# Side-chain replacements in a nanobody against GPW/gp25

The target is GPW/gp25 from Alphaproteobacteria, possibly a single domain of it: MDRNDGQPLKGWPHVQQSIAVILMTPIGSRVMRRDFGSEVPLLIDRPMTSQVVLALYAAVADALARWEPRFRLVGVQMAQPTASGAITIRVRGEYQGDIVDTDVEMT

The starting nanobody, numbered sequentially along its chain: QVQLQESGGGLVQAGGSLRLSCVASGRSFSTDIVVWFRQAPGKERKFVAAILRDDTLYAESVKGRFTISRDNAKNTVHLQMNSLKPEDTAVYYCHSHDQRAPYAYWGKGTQVTVSS

Computed backbone of the complex, before any changes:
């Protein structure tokens, strides 16, 4: 039985999941919580002009500031597209004094 | 180490204007996304405005009143704030993020207080 000595009592896995759900959920798509989510799903299939990059950054920052305040956004990057065409957004931020990253795969 | 320094905050009457500056040292941020955030006491930090190259984006609450611009020769970004309202009272933070590298930077903030 393998024991993970770095047991996740700091809550980061829950925050990672929260970030992913927030960014992947189009605003207005939940019946009981229509303001929940982000505008990111509307932006990910557009050409990556500087205007779209700014809109993406703003959408992530606004959504996370509202729905995941334990995490302070530092940066957002689009990962290079894979051969499969998968789009991944790398979210970097500060959590409990540490700089952390999480990748969110958009479908 | 890159440092960002905000300046230009202060106390102003409602309807007045302030111009904030964010000066970078240690590297050029001319190709970074530069963002102004603000945080009122007891509130979450909120997006205000951003600039990348010549493109800008504004929060709805500041459109038409605030203008973000940059001076690459001085490695400086400005936030011109007109028609200020008491609800604009906050600490304003400059943030810079390089799109090609994992680096992002925060300033220490500058206080803006708008009295009625």
């Amino acid at each position: 039985m393998d024991r993970n000595d770095g047991q996740p009592l700091k809550g980061w896995p829950h925050v990672q999941q929260s970030i992913a759900v927030i960014l992947m959920t189009p605003i207005g798509s939940r019946v009981m919580r229509r303001d929940f989510g982000s505008e990111v799903p509307l932006l990910i299939d557009r050409p990556m002009t500087s205007q779209v990059v700014l809109a993406l950054y703003a959408a992530v920052a606004d959504a996370l500031a509202r729905w995941e305040p334990r995490f302070r956004l530092v940066g957002v990057q689009m990962a290079q597209p894979t051969a499969s065409g998968a789009i991944t957004i790398r979210v970097r931020g500060e959590y409990q004094g540490d700089i952390v990253d999480t990748d969110v795969e958009m479908t | 180490q890159v440092q960002l320094q905000e300046s230009g905050g202060g106390l102003v009457q409602a309807g007045g204007s302030l111009r904030l500056s964010c000066v970078a040292s240690g590297r050029s941020f001319s190709t970074d996304i530069v963002v102004w955030f603000r945080q009122a006491p007891g509130k979450e930090r909120k997006f205000v405005a951003a600039i990348l190259r010549d493109d800008t984006l504004y929060a709805e609450s500041v459109k038409g009143r605030f203008t973000i611009s940059r001076d690459n020769a001085k490695n400086t970004v400005h936030l011109q704030m007109n028609s200020l309202k008491p609800e604009d009272t906050a600490v304003y933070y400059c943030h810079s993020h390089d799109q090609r590298a994992p680096y992002a930077y925060w300033g220490k903030g500058t206080q803006v207080t708008v009295s009625s």

All the structures and binding effects described here come from computed predictions, not from measurements.

1. We begin with P102F, in the nanobody's CDR3, and it is expected to enhance affinity. Proline offers only a hydrogen bond from its backbone to target R92. Phenylalanine keeps that bond and lies against target G75, V76, Q77, R90 and R92. Glycine has no side chain, so it plausibly leaves room on these strands for a flat ring, with the long glutamine and arginine side chains around it. This candidate becomes the working design.

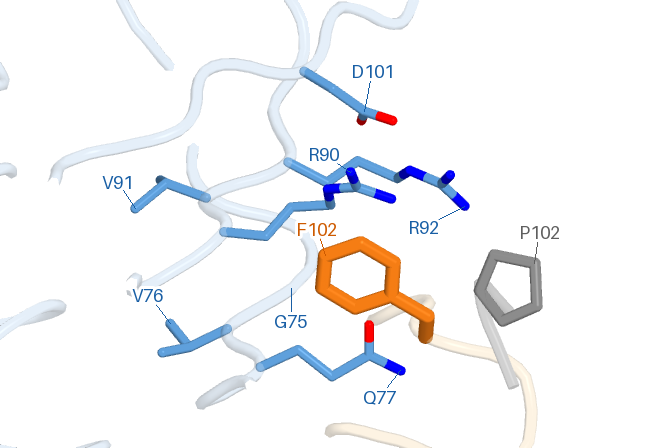
P102F, with the old side chain in gray, the new one in orange, and target residues including G75, V76, Q77, R90 and R92 in blue. Dashes in these pictures mark polar contacts in a single prediction; the text counts only contacts that most of the models share.

2. At the same position, F102D gives a poorer predicted binder. The ring's packing and the backbone hydrogen bond are gone, and aspartate only grazes target Q77 and R92. An acid might seem a natural partner for the nearby arginines, but no salt bridge appears, which suggests that covering this patch matters more than matching its charge. We keep F102.

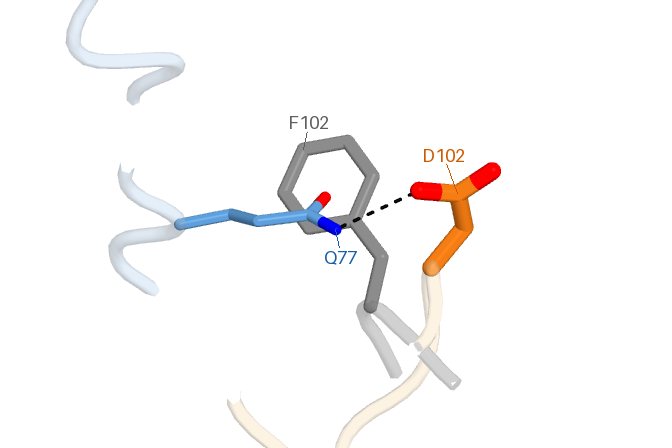
F102D beside target Q77, with the old binder laid onto the new pose.

3. With two CDR2 replacements together, L52N and D54F, the modelled interface improves. Binder L52 rests against target S50, V53 and L54; asparagine keeps the L54 contact and forms hydrogen bonds to both the side chain and the backbone of S50. Binder D54 has no steady partner, whereas phenylalanine leans on that same serine. A like-charge approach between binder R45 and target R72 also disappears. We cannot divide the credit between the replacements, and both enter the working design.

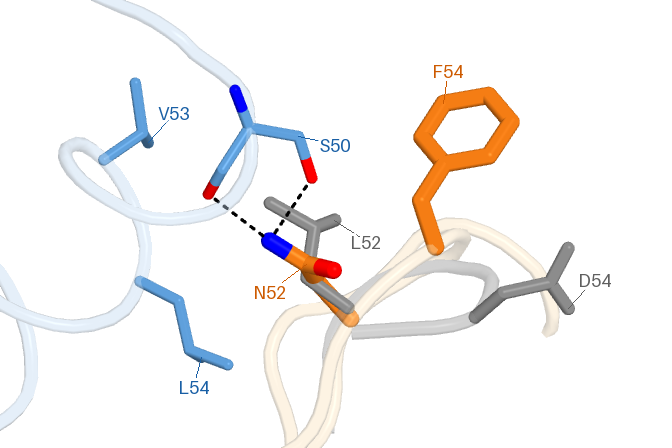
L52N and D54F with target S50, V53 and L54.

4. L57Q, also in CDR2, leaves predicted affinity about the same. Glutamine meets L54 and A55 on the target's helix just as leucine does, presumably through the nonpolar stem of its side chain. Binder F54 loses touch with target S50, at no evident net cost. The working design retains leucine.

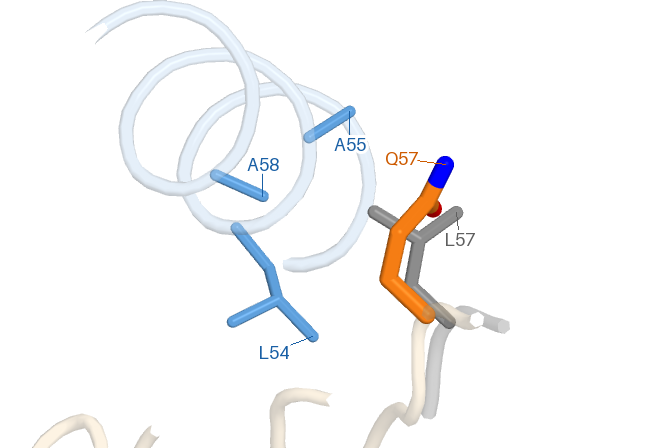
L57Q next to target L54, A55 and A58.

5. An aromatic ring at that position, L57Y, is expected to hurt. Tyrosine keeps the contacts with target L54 and A55 and reaches A58 as well. However, binder A50 separates from target L54, and framework W106 loses its hydrogen bond to the backbone of target L73. The larger ring may shift how the nanobody sits, gaining locally and losing elsewhere. Leucine stays.

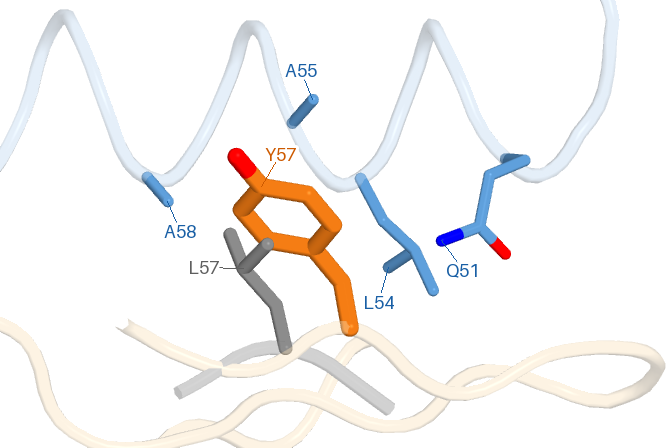
L57Y with target Q51, L54, A55 and A58.

6. The candidate carrying F54I in CDR2 is a comparable predicted binder. Where phenylalanine rests on target S50, isoleucine only brushes it. That contact therefore seems to contribute little, and an aromatic ring appears optional here. The working design is unchanged.

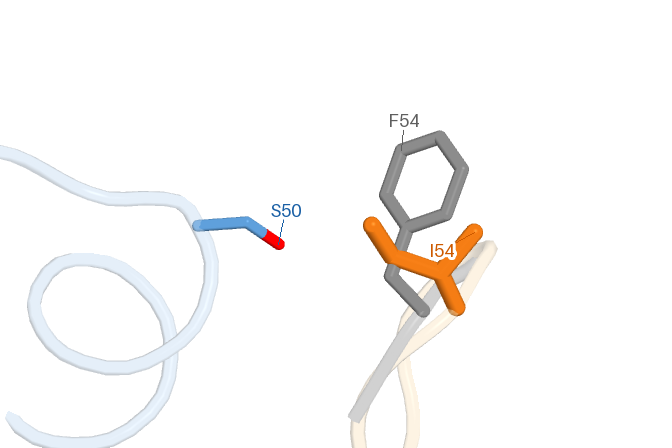
F54I beside target S50.

7. Next comes T56F in CDR2, and the modelled interface neither improves nor deteriorates appreciably. Threonine makes only glancing contact with target L54, and so does the much larger phenylalanine, while binder F54 slips off target S50. Added hydrophobic surface probably does little when it finds nothing to bury against. We keep T56.

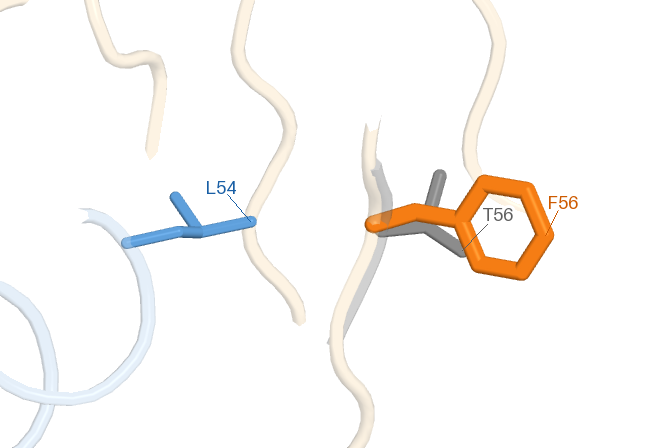
T56F near target L54.

8. Back in CDR3, F102L is expected to reduce affinity. Leucine still covers target G75, V76 and Q77, and its backbone still bonds to R92, but its packing does not extend to R90 and R92. Being hydrophobic is apparently not enough, and the reach toward those arginines seems to count. F102 remains.

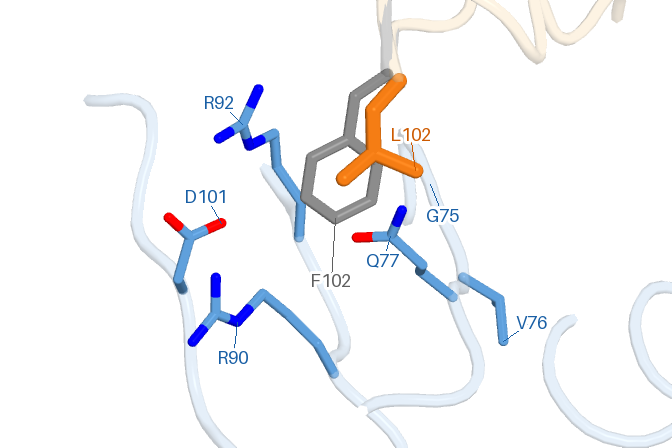
F102L among target G75, V76, Q77, R90 and R92.

9. N52I, in CDR2, is predicted to destabilize the complex greatly. Isoleucine preserves the contact with target L54, but its side chain cannot make asparagine's hydrogen bonds to S50. The neighbours are disturbed too: binder A50 leaves target L54, binder F54 leaves target S50, and binder D55 loses its bond to the backbone of target Q51. A new bond from the backbone of binder T56 to Q51 does not make up for this. Asparagine probably helps position the whole loop, and we retain it.

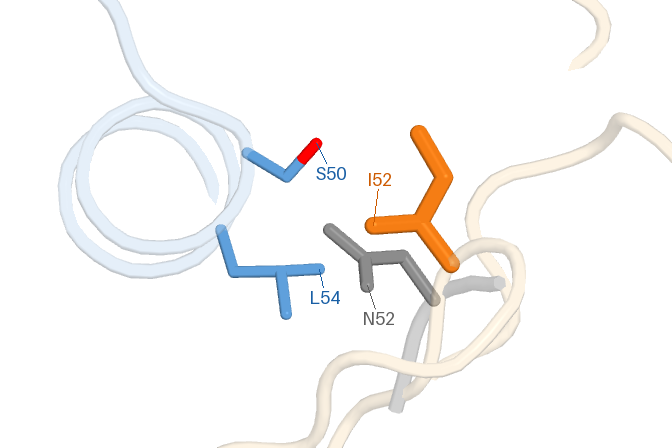
N52I with target S50 and L54.

10. With F102I in CDR3, the modelled interface deteriorates sharply. Of the ring's target partners, isoleucine holds only G75 and Q77. The backbone bond to target R92 goes, as does the bond between binder W106 and target L73. Isoleucine fares worse than its isomer leucine, so branching next to the backbone may be an additional handicap here. The working design keeps phenylalanine.

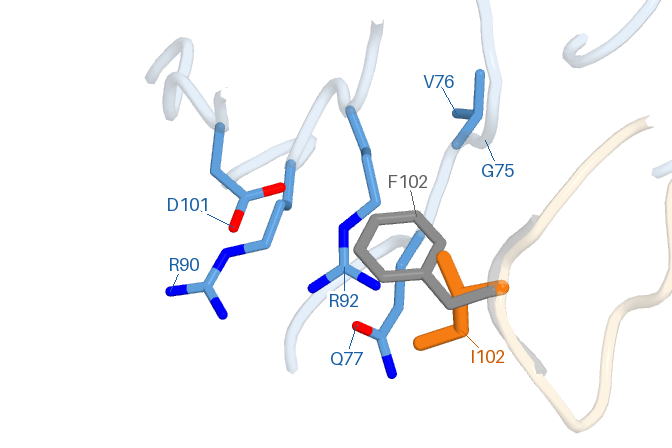
F102I with target G75, V76, Q77, R90 and R92.

11. This candidate pairs D55E in CDR2 with H97K in CDR3, and it is a poorer predicted binder. Glutamate retains the hydrogen bonds to target S50 and the Q51 backbone but no longer packs against S50. That serine also loses a hydrogen bond from binder N52 and its contact with binder F54. Lysine touches target Y57 and G75, as histidine does. The visible losses cluster in CDR2, yet either replacement could be responsible, and neither is carried forward.

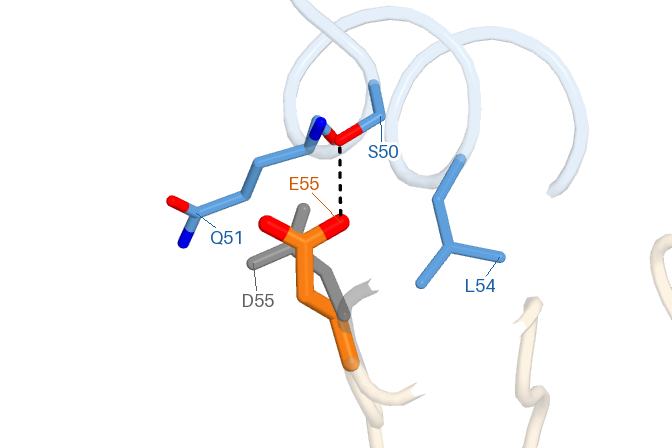
D55E near target S50, Q51 and L54.

12. F102M in CDR3 is expected to make little difference to affinity. Methionine spans the same target residues as the ring, G75, V76, Q77, R90 and R92, although the backbone bond to R92 and the bond from binder W106 to target L73 are lost. A long, flexible, nonpolar side chain can apparently stand in for an aromatic one if it covers the same surface. With no clear gain, F102 stays.

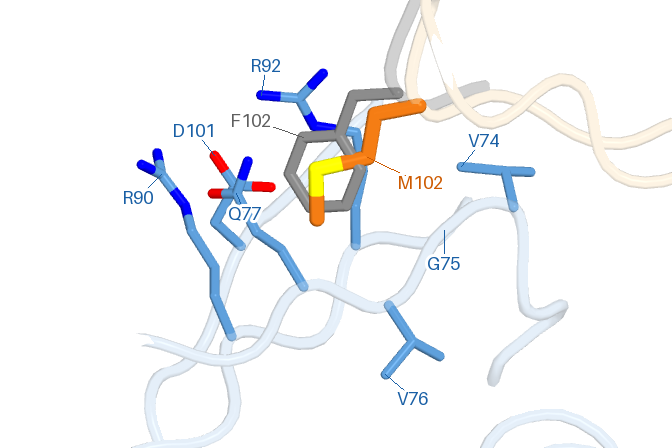
F102M among target V74, G75, V76, Q77, R90 and R92.

13. Restoring the starting residue with F102P is expected to reduce affinity substantially. Proline touches only target R92, giving up the rest of the patch and the backbone hydrogen bond, and neighbouring binder Y103 comes away from target V74. The value of a large side chain here thus seems to persist with the altered CDR2. We continue with phenylalanine.

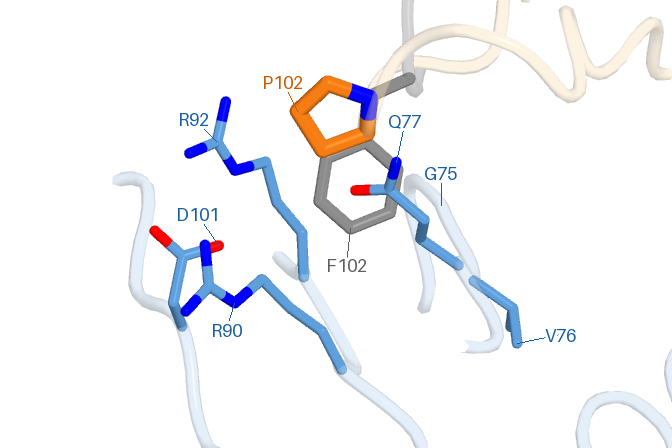
F102P alongside target G75, V76, Q77, R90 and R92.

14. H97Y, in CDR3, is predicted to stabilize the complex. In the working design, histidine lies against target Y57 and G75, where helix meets strand. Tyrosine keeps both contacts and adds a hydrogen bond to the backbone of target V76. Histidine makes such a bond in the starting complex but not at this stage, so the longer reach of the tyrosine hydroxyl may be what recovers it. Y97 joins the working design.

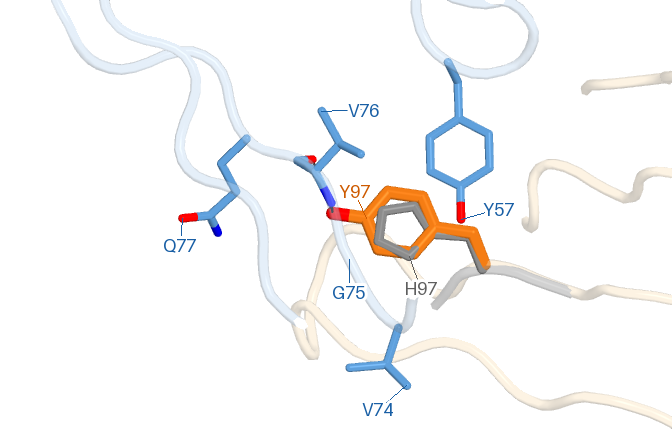
H97Y with target Y57, G75 and V76.

15. Further along CDR3, A104V yields a much poorer predicted binder. Locally the contacts do not explain it, since alanine and valine both touch target V74 and share a backbone-to-backbone hydrogen bond with it. The losses are in the framework, where binder R45 parts from target A65 and binder W106 loses its bond to the backbone of target L73. Perhaps the extra bulk keeps this side of the nanobody from seating closely. Alanine is retained.

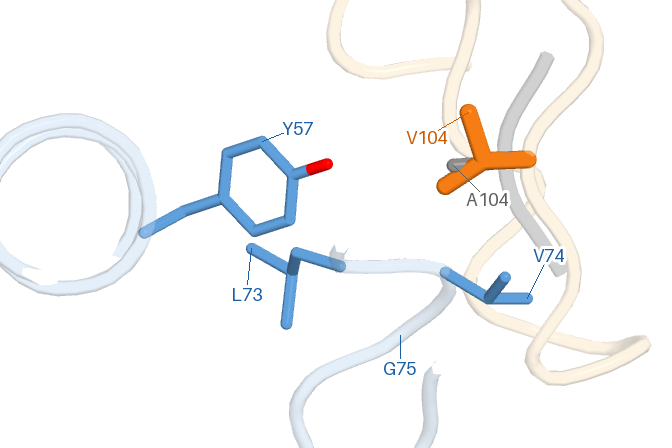
A104V near target Y57, L73, V74 and G75.

16. Combining L57I in CDR2 with A104L in CDR3 is expected to hurt considerably. Isoleucine keeps target L54 but loses A55, while leucine touches target V74 without the backbone hydrogen bond. The same R45 and W106 interactions vanish again, and binder H95 no longer packs against target Y57. The resemblance to A104V suggests crowding at position 104, though L57I may contribute. Both replacements are set aside.

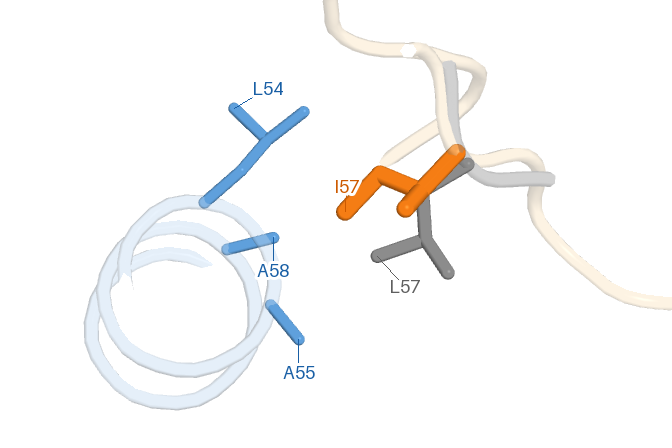
L57I beside target L54, A55 and A58.

17. With A101T in CDR3, the modelled interface deteriorates markedly. Alanine only skims target R92, and threonine has no steady target contact, so the contacts do not account for an effect this large. A branched side chain might alter the loop's shape beside binder F102, but that is conjecture. The working design keeps A101.

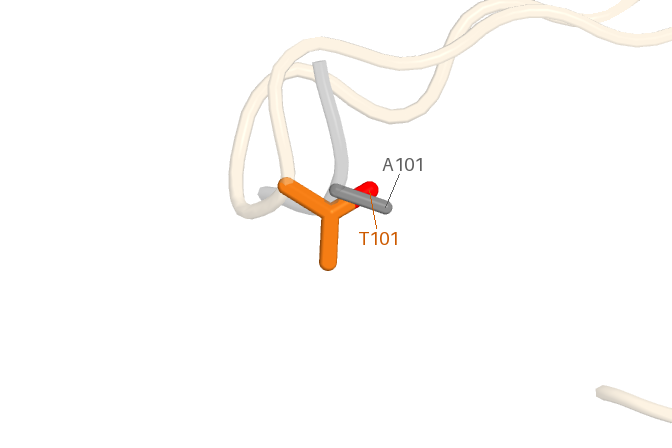
A101T, with no target residue close enough to be drawn.

The best design overall is candidate 14, which carries L52N, D54F, H97Y and P102F. It is a far better predicted binder than the starting nanobody, and its interface is modelled with confidence.

Its sequence is: QVQLQESGGGLVQAGGSLRLSCVASGRSFSTDIVVWFRQAPGKERKFVAAINRFDTLYAESVKGRFTISRDNAKNTVHLQMNSLKPEDTAVYYCHSYDQRAFYAYWGKGTQVTVSS

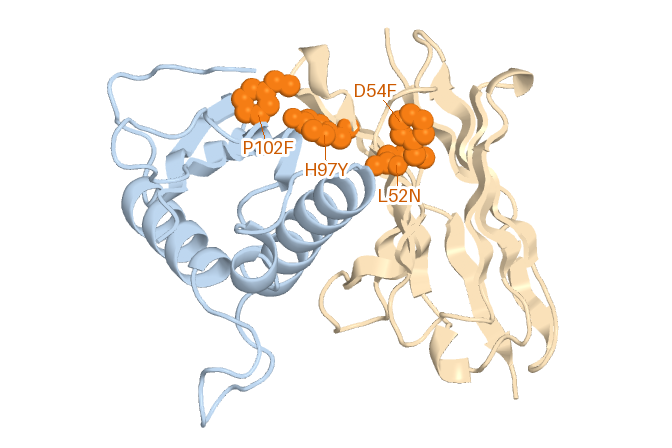
The whole final complex, with the target in pale blue, the binder in pale orange and the side chains that differ from the start as orange spheres.

So what does this target want from a binder? On its strands, the predictions favor a large nonpolar side chain at binder position 102 that covers target G75 through Q77 and reaches R90 and R92. Phenylalanine does this, and methionine does about as well. They favor tyrosine at binder position 97, touching target Y57 and G75 while bonding to the V76 backbone, and a small alanine at 104, where the two backbones pair at target V74.

On the helical side, the predictions favor asparagine at binder position 52, hydrogen bonding to target S50 alongside binder D55. Leucine or glutamine suits binder position 57, while 54 and 56 tolerate the single replacements tried. Binder I33, V35, F37, F47 and H95 cover more of the helix, and W106 meets target R72 and L73, but these positions are never varied, so their preferences are unknown.

The predictions argue against aspartate or leucine at binder position 102, and more strongly against isoleucine or proline there. They also disfavor isoleucine at 52, tyrosine at 57, threonine at 101, added bulk at 104, and D55E combined with H97K. Across these candidates, a larger side chain is expected to help only where it gains packing or a hydrogen bond while leaving the surrounding interactions in place.